Designing a minibinder against a CheW-like domain

Our target was a bacterial CheW-like domain-containing protein, with this sequence: MMFLYVRVGNRDVALRLEDVEEVVKKKTLTPIPLSPPGFEGVMLLRGSPVPVYSLSSIMGEEKGEGKIVVVLKEKRGLLVDEVLGIKKGEPTPLSGSELASGTLGDTVVLDIEKIKRRIKW

The minibinder began as: QKSYVDLLLDQKKKEGATTQKSIEAVSARAFKKDPMYREVYGMAFGPLSDDELVKRAAESQLVLLEASQ

Here is the predicted structure of the unmutated complex.
Amino acid sequence: MMFLYVRVGNRDVALRLEDVEEVVKKKTLTPIPLSPPGFEGVMLLRGSPVPVYSLSSIMGEEKGEGKIVVVLKEKRGLLVDEVLGIKKGEPTPLSGSELASGTLGDTVVLDIEKIKRRIKW
Amino acid sequence: QKSYVDLLLDQKKKEGATTQKSIEAVSARAFKKDPMYREVYGMAFGPLSDDELVKRAAESQLVLLEASQ
């Protein structure tokens, strides 16, 4: 199984590559005043609006540079600090985590379905 | 390229909308004319009724209108 590794604050985390549509540099985000914490704004991608959420905010991590948007197949963006690479691996299951489904060594694998429930997209 | 937020703000300025009620009316008409306005504000505020999204969009737009003064 293939995984996208990203930096968020001071942590590395992994996403299943099958959940990722594309990775783009952050473009200008249009803020929406009074939106909930963690919602960064709307990015236009090829003319279509893509909502962008701070993965550091979702995880409770400190903000970093926030220069990359990971666009998911459900057309939502996650703001991350850096893309580290793509690696093949078999995660060890992790139970009882609010956001993760497993681990690849010391790296947690985030569960997109759990993230969806946290931010109610 | 202008966002849907900026386009809606421009319409409110063009019509001279200055009260919450008038701003809501402009937002409600925009939601009917182009469902992308509703989609954009739904991205920010979540799955709400049309009436509640119109109110939230109007409150959000009022912040922008006041900042532009």

Every structure and every binding outcome described here was predicted by computer, and none was measured.

The first trial swapped S to V at position 27, in the binder's second helix, where the serine had no steady contact with the target. The predicted effect on binding was favorable. The valine made no steady contact either, so the interface didn't explain the gain, though a more hydrophobic side chain may have helped the binder's own fold. This design became the parent, the best so far, on which the next swap was made.

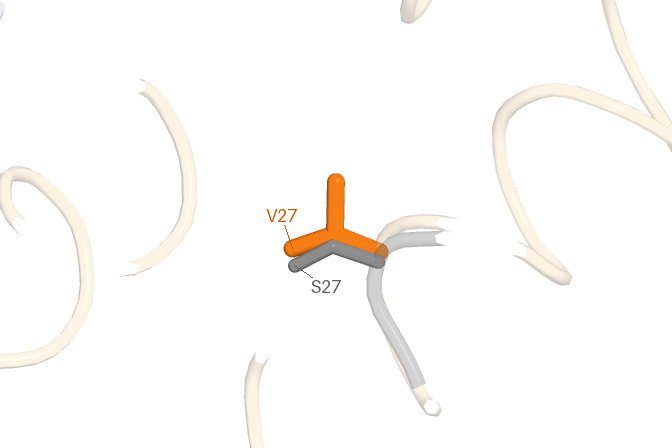
S to V at binder position 27, with the old side chain gray and the new one orange; target residues, blue in other close-ups, are too distant to appear. Each close-up shows one of several predicted models, with close polar atoms joined by dashes; the text goes by what most predictions agree on, which may be fewer bonds.

Next came M to F at position 43, in the third helix. The methionine lay against target P49 and P51 and made a backbone hydrogen bond to target Y53. The binding prediction was a gain, and the swap was kept. Phenylalanine preserved those contacts and added target F39, while binder Q1 settled against target L44. The broad aromatic ring probably covered this hydrophobic patch more fully than the flexible methionine had.

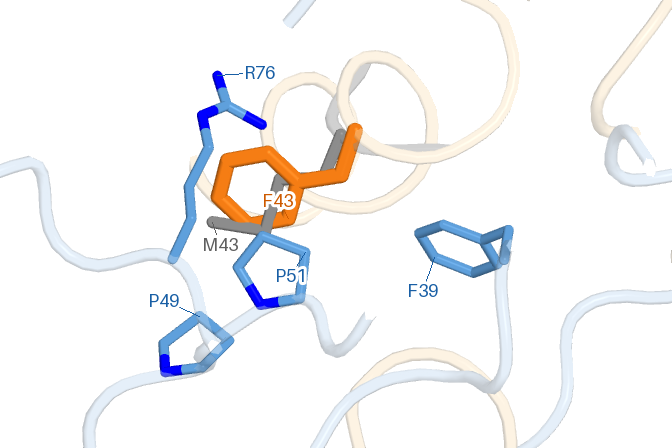
M to F at position 43, with target F39, P49, P51 and R76.

The third trial swapped V to E at position 40, where the valine, in the same helix, rested on target P49. For this swap, predicted binding worsened. Glutamate still reached P49, so the likely cost was chemical: a charged group gives up favorable contact with water when it sits against a nonpolar surface. The parent kept its valine.

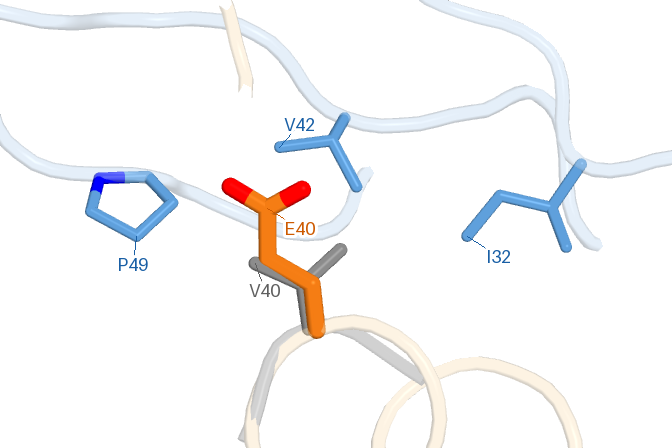
V to E at position 40, with target I32, V42 and P49.

Two swaps then came together, F to K at position 43 and F to Y at position 45. Binder F43 covered target F39, P49 and P51, while F45, in the following loop, touched target I32, L34 and S35. Relative to the parent, the pair made the modelled interaction far weaker. The binder could no longer be placed on the target with confidence. Both swaps brought polar groups to largely hydrophobic contacts, and either could have been responsible.

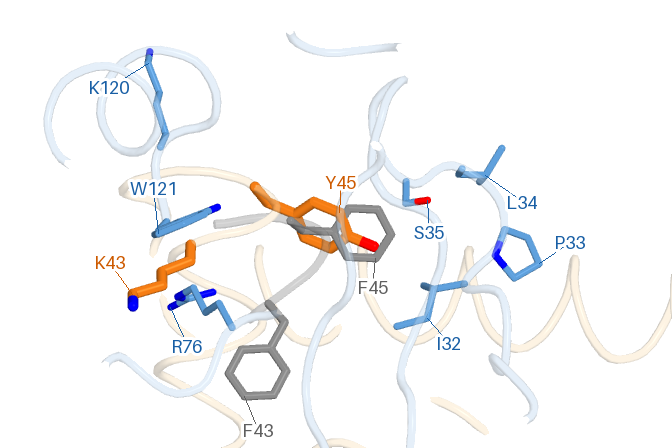
F to K at position 43 and F to Y at position 45, laid onto the parent's pose, with target residues including I32, L34, S35 and R76.

The fifth trial swapped K to Y at position 2, in the binder's opening loop, where lysine only grazed target L44. Carrying the tyrosine, the binder formed a weaker predicted interaction than the parent did. The ring made the same marginal contact, so the contacts offered no explanation, and the lysine stayed.

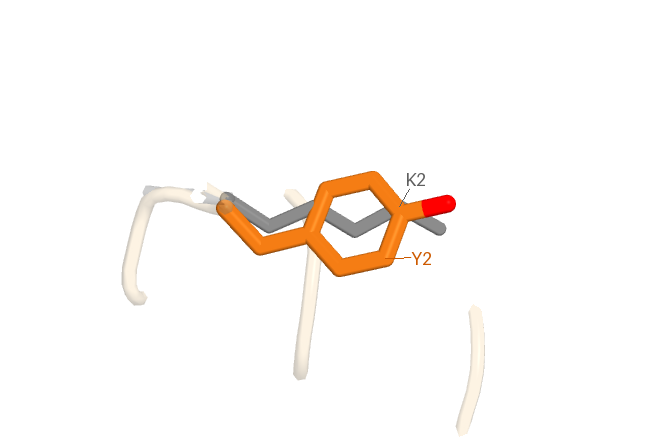
K to Y at position 2, with no target residue near enough to draw.

Then came S to L at position 60, in the fourth helix. This serine made a hydrogen bond to the backbone of target P33. The computed effect on binding was severely detrimental, and no reliable pose emerged. A leucine side chain cannot make that bond, and its bulk may also have crowded the target's loop.

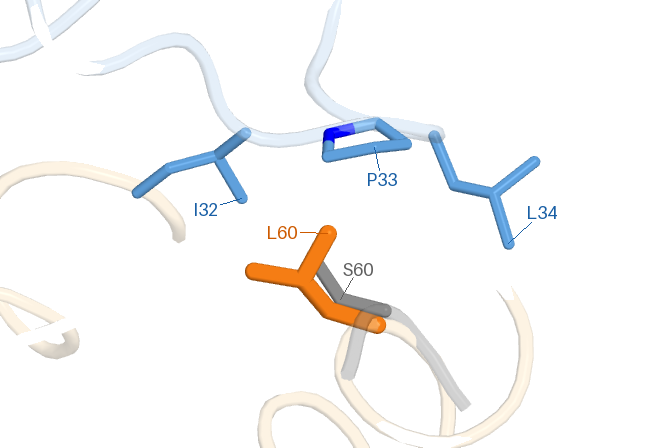
S to L at position 60, with target I32, P33 and L34.

Next door, the seventh trial swapped E to D at position 59, where glutamate just brushed target L34. The binding prediction was essentially no change. Aspartate, one carbon shorter with the same charge, brushed L34 too, which suggested that side-chain length mattered little in this parent. The glutamate was retained.

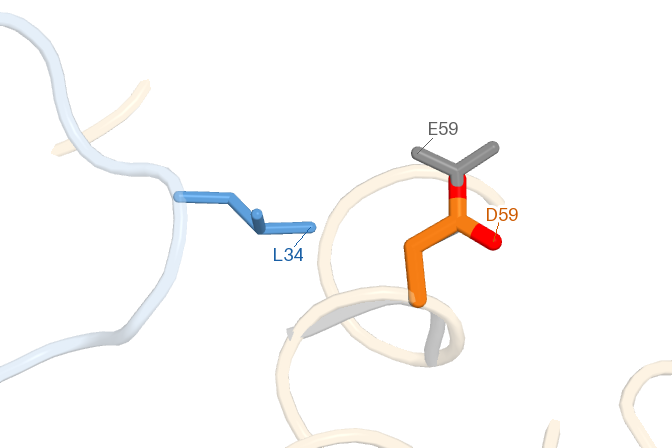
E to D at position 59, with target L34.

The eighth trial paired V to I at position 40 with A to P at position 44. The valine lay on target P49, and the alanine, just past the third helix, touched target I32 and F39. With these swaps, predicted binding improved, and both passed into the new parent.

Isoleucine now met target V42, and binder E39 picked up a contact with target P49. Proline kept the alanine's partners and added target S35. Meanwhile binder Q1 lost target L44, binder V5 lost target I32, and binder F43 lost its backbone hydrogen bond to target Y53. Proline may have stiffened the loop in a useful shape, and isoleucine may have filled more space, but the trial couldn't separate their contributions.

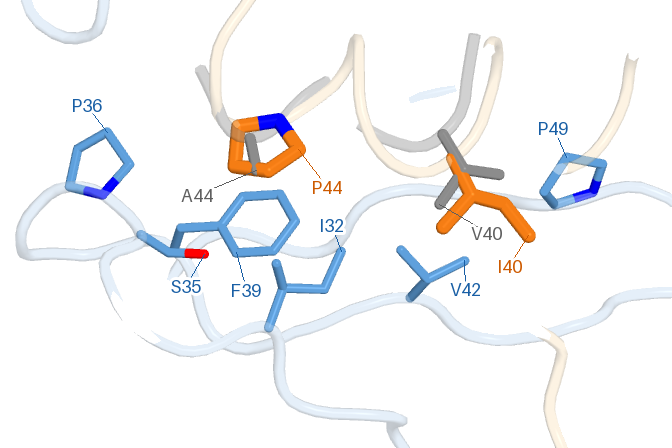
V to I at position 40 and A to P at position 44, with target I32, S35, P36, F39, V42 and P49.

Another pair followed, E to D at position 39 and S to N at position 60. The glutamate leaned on target P49, and the serine bonded to the backbone of target P33. Compared with the parent, these swaps made the predicted interaction far weaker, leaving no dependable pose. Aspartate may have fallen short of P49, or asparagine, although able to form hydrogen bonds, may have fitted poorly where the small serine had been.

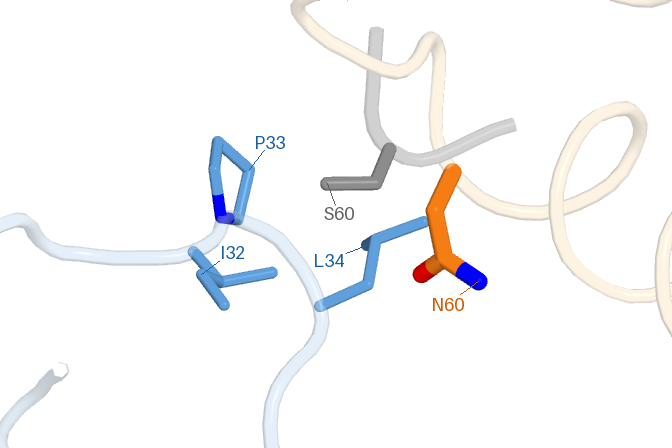
S to N at position 60, laid onto the parent's pose, with target I32, P33 and L34.

The tenth trial combined F to S at position 45 with L to A at position 64. The phenylalanine sat against target I32 and L34, and the leucine, in the fourth helix, against target P33. Carrying both swaps, the binder was expected to interact far more weakly than the parent. Its position on the target became uncertain. Both swaps removed nonpolar bulk facing the same target loop, a plausible cause, though neither was tested alone.

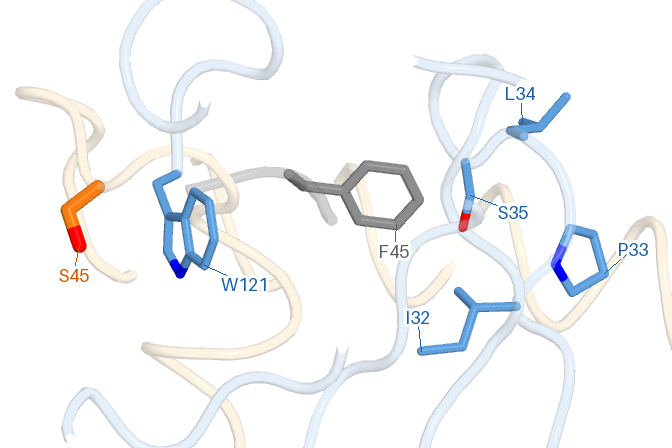
F to S at position 45, laid onto the parent's pose, with target I32, P33, L34, S35 and W121.

In the first helix, the next swap was V to T at position 5, where valine touched target T30. The predicted effect on binding was strongly detrimental, and the model gave no trustworthy pose. Threonine has nearly the shape of valine, with a hydroxyl in place of a methyl. That pointed to polarity as the problem, whether at the interface or within the binder's fold.

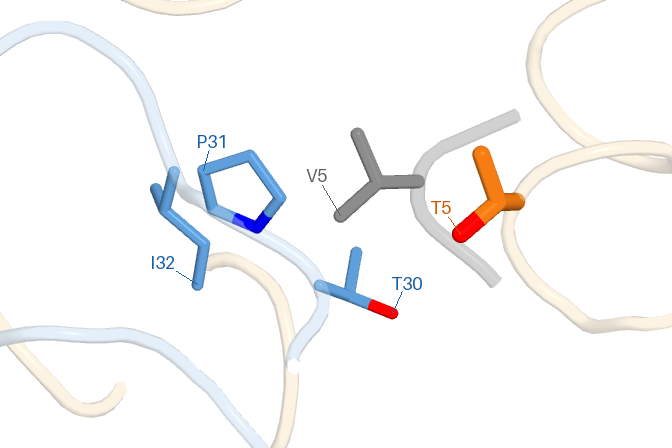
V to T at position 5, laid onto the parent's pose, with target T30, P31 and I32.

The twelfth trial swapped F to V at position 43. In this parent, the ring lay among target F39, P49, P51 and R76. The binding prediction was a large loss, with the binder's placement unresolved. Valine is hydrophobic, but it was probably too short to span a patch that methionine had partly covered and phenylalanine had covered more fully.

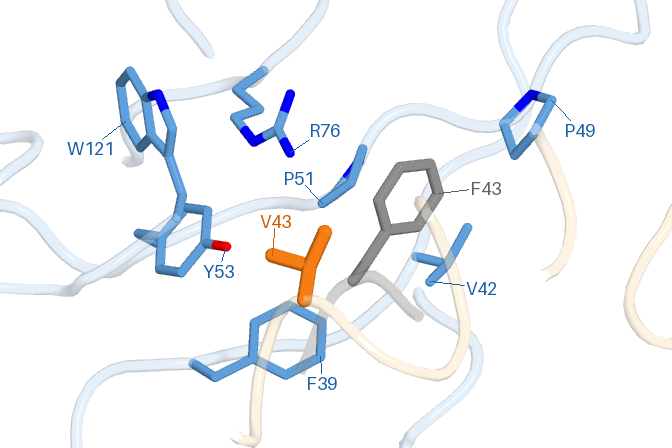
F to V at position 43, with target residues including F39, P49, P51, Y53 and R76.

Then V to S at position 27 and P to A at position 44 restored two starting residues. The valine had no lasting target contact, while the proline touched target I32, S35 and F39. For this pair, computed binding worsened greatly. Serine likewise had no steady partner, and alanine held I32 and F39 but lost S35. A looser binder loop could have contributed, but so could losing the valine, which had helped on its own in the first trial.

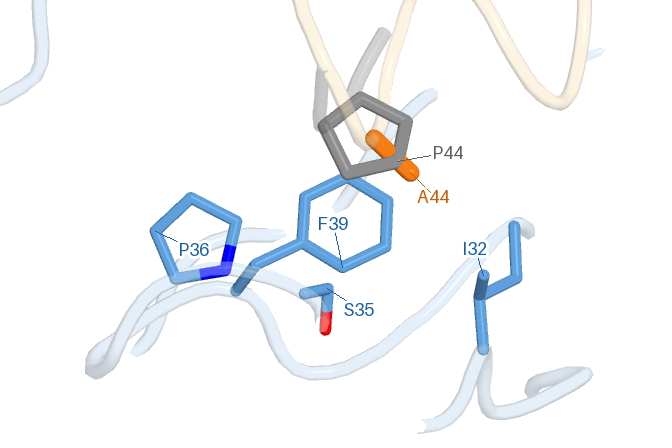
P to A at position 44, with target I32, S35, P36 and F39.

The fourteenth trial joined Y to L at position 41 with E to P at position 59. The tyrosine, in the third helix, rested on target I32, and the glutamate skimmed target L34. Relative to the parent, the pair made the modelled interaction much weaker, with no convincing pose. Proline lacks the backbone hydrogen that a helix relies on and may have distorted the fourth helix. Losing the tyrosine ring could have mattered just as much.

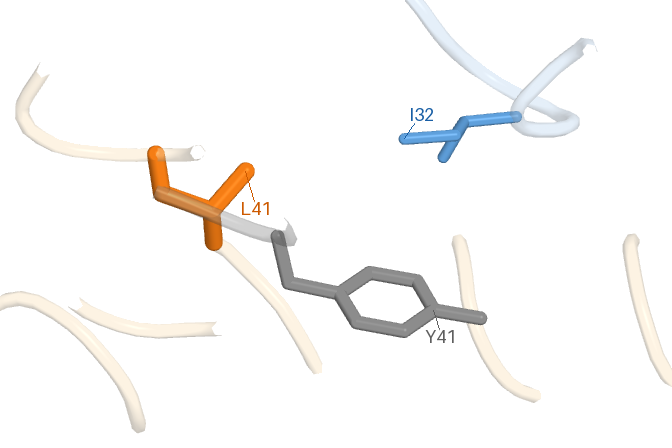
Y to L at position 41, laid onto the parent's pose, with target I32.

Back in the opening loop came S to P at position 3, where serine lay against target T30. Carrying this proline, the binder formed a predicted interaction that roughly matched the parent's. The T30 contact survived, although binder I40 no longer reached target V42. The serine's hydroxyl seemed dispensable, but with no clear gain the parent stayed as it was.

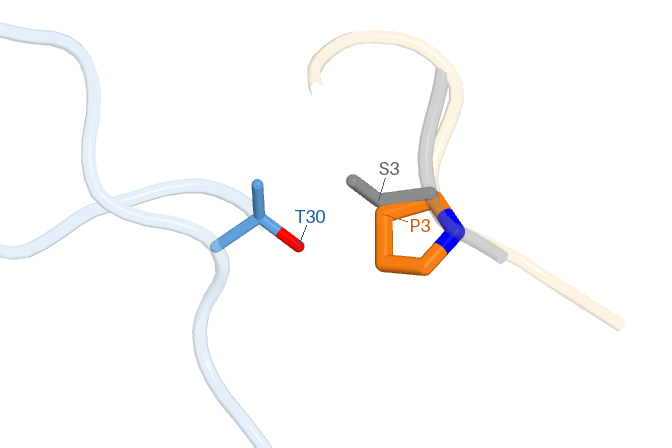
S to P at position 3, with target T30.

The sixteenth trial swapped L to I at position 64, where leucine touched target P33. The expected effect on binding was sharply detrimental. Isoleucine still touched P33, so the contacts didn't account for the drop. It branches closer to the backbone than leucine does, which may have suited the helix or the local fit less well.

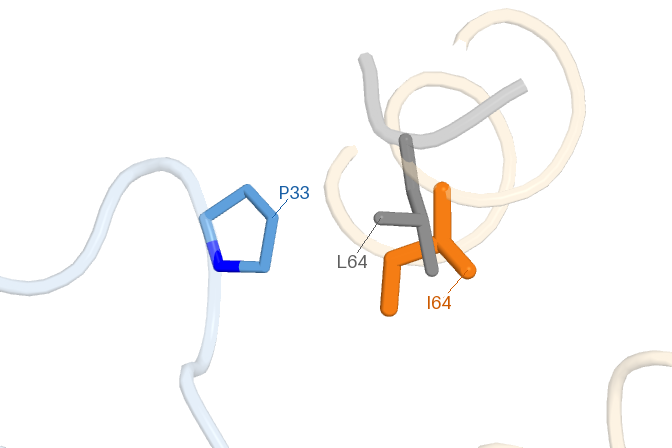
L to I at position 64, with target P33.

Next was V to S at position 5, again replacing the valine beside target T30. The binding prediction was a heavy loss, and the complex could not be modelled with confidence. Serine is both smaller and more polar than valine. Taken with the threonine result, this suggested a need for a nonpolar side chain here.

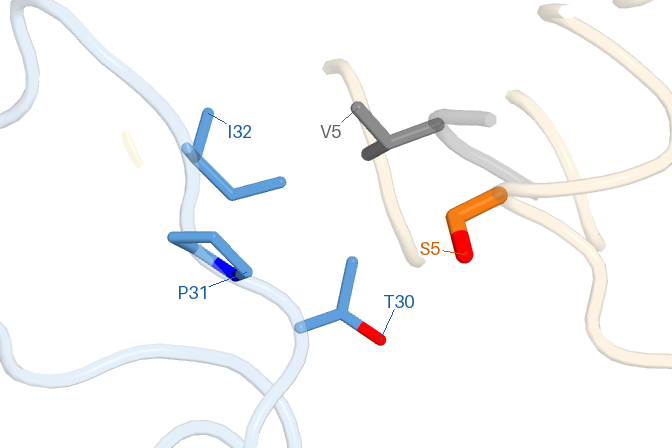
V to S at position 5, with target T30, P31 and I32.

The eighteenth trial repeated E to D at position 59, where glutamate still made only glancing contact with target L34. This time, predicted binding worsened greatly, and no reliable pose was found. So slight a contact didn't explain it. The parent had acquired I40 and P44 since the neutral result of the seventh trial, so the swap's effect may have depended on the surrounding sequence, or the prediction itself may have been fragile.

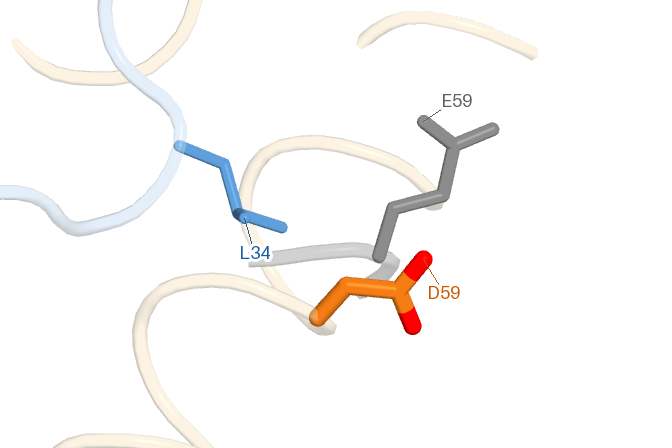
E to D at position 59, beside target L34.

Then came P to R at position 44, where proline nestled against target I32, S35 and F39. Relative to the parent, arginine made the computed interaction far weaker, and the binder's location was left in doubt. A long, charged side chain probably fitted badly into a mostly hydrophobic spot that had accepted the compact alanine and proline.

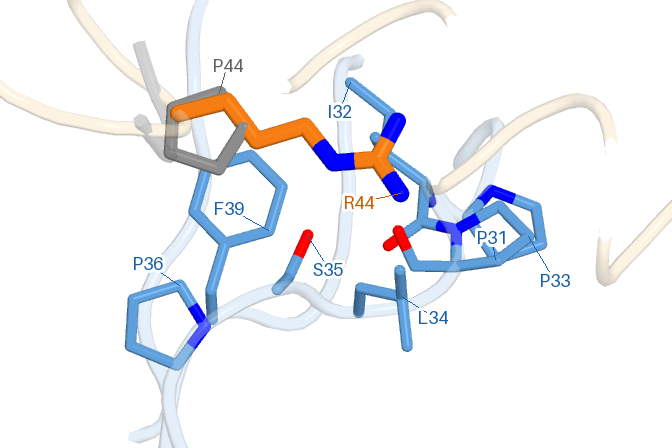
P to R at position 44, laid onto the parent's pose, with target residues including I32, S35, P36 and F39.

The best design overall was therefore the one from the eighth trial. It carried S to V at position 27, V to I at position 40, M to F at position 43 and A to P at position 44. It was predicted to bind far better than the starting design, and its interface was modelled with confidence.

Its sequence was: QKSYVDLLLDQKKKEGATTQKSIEAVVARAFKKDPMYREIYGFPFGPLSDDELVKRAAESQLVLLEASQ

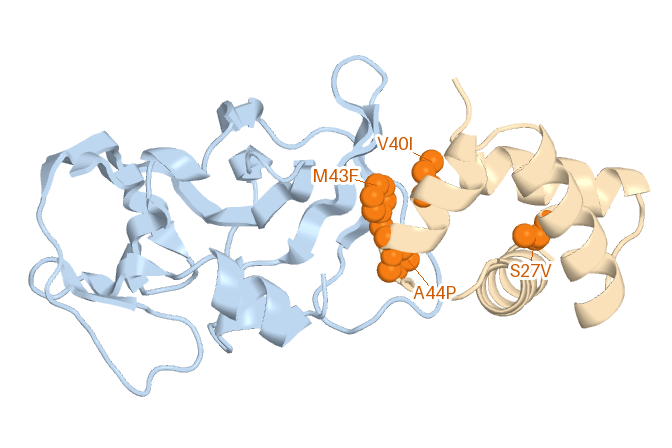
The whole final complex, with the target pale blue, the binder pale orange and the side chains that differ from the start as orange spheres.

So what did this target want? The predictions favored a closely fitted, mostly hydrophobic surface over two areas, the target's loop from T30 to S35 and its patch around F39, V42, P49 and P51. On the binder, they favored an aromatic ring at position 43 to span the patch, with a nonpolar residue at 40 and a compact one at 44, best as isoleucine and proline together. Binder M36 and E39 also lay against target P49.

Along the target's loop, the predictions favored nonpolar valine at binder position 5, a small hydrogen-bonding serine at 60, and leucine over isoleucine at 64. Binder Y41, F45 and V63 covered that loop too, although the two rings were changed only in pairs with other swaps and V63 was never varied. Away from the interface, valine was preferred to serine at binder position 27.

The predictions argued against charge at binder positions 40 and 44, polar side chains at 5, a short side chain at 43 and bulk at 60. They also gave reason to recheck even a conservative swap whenever the parent changes, since aspartate at 59 was tolerated in one parent and very costly in the next.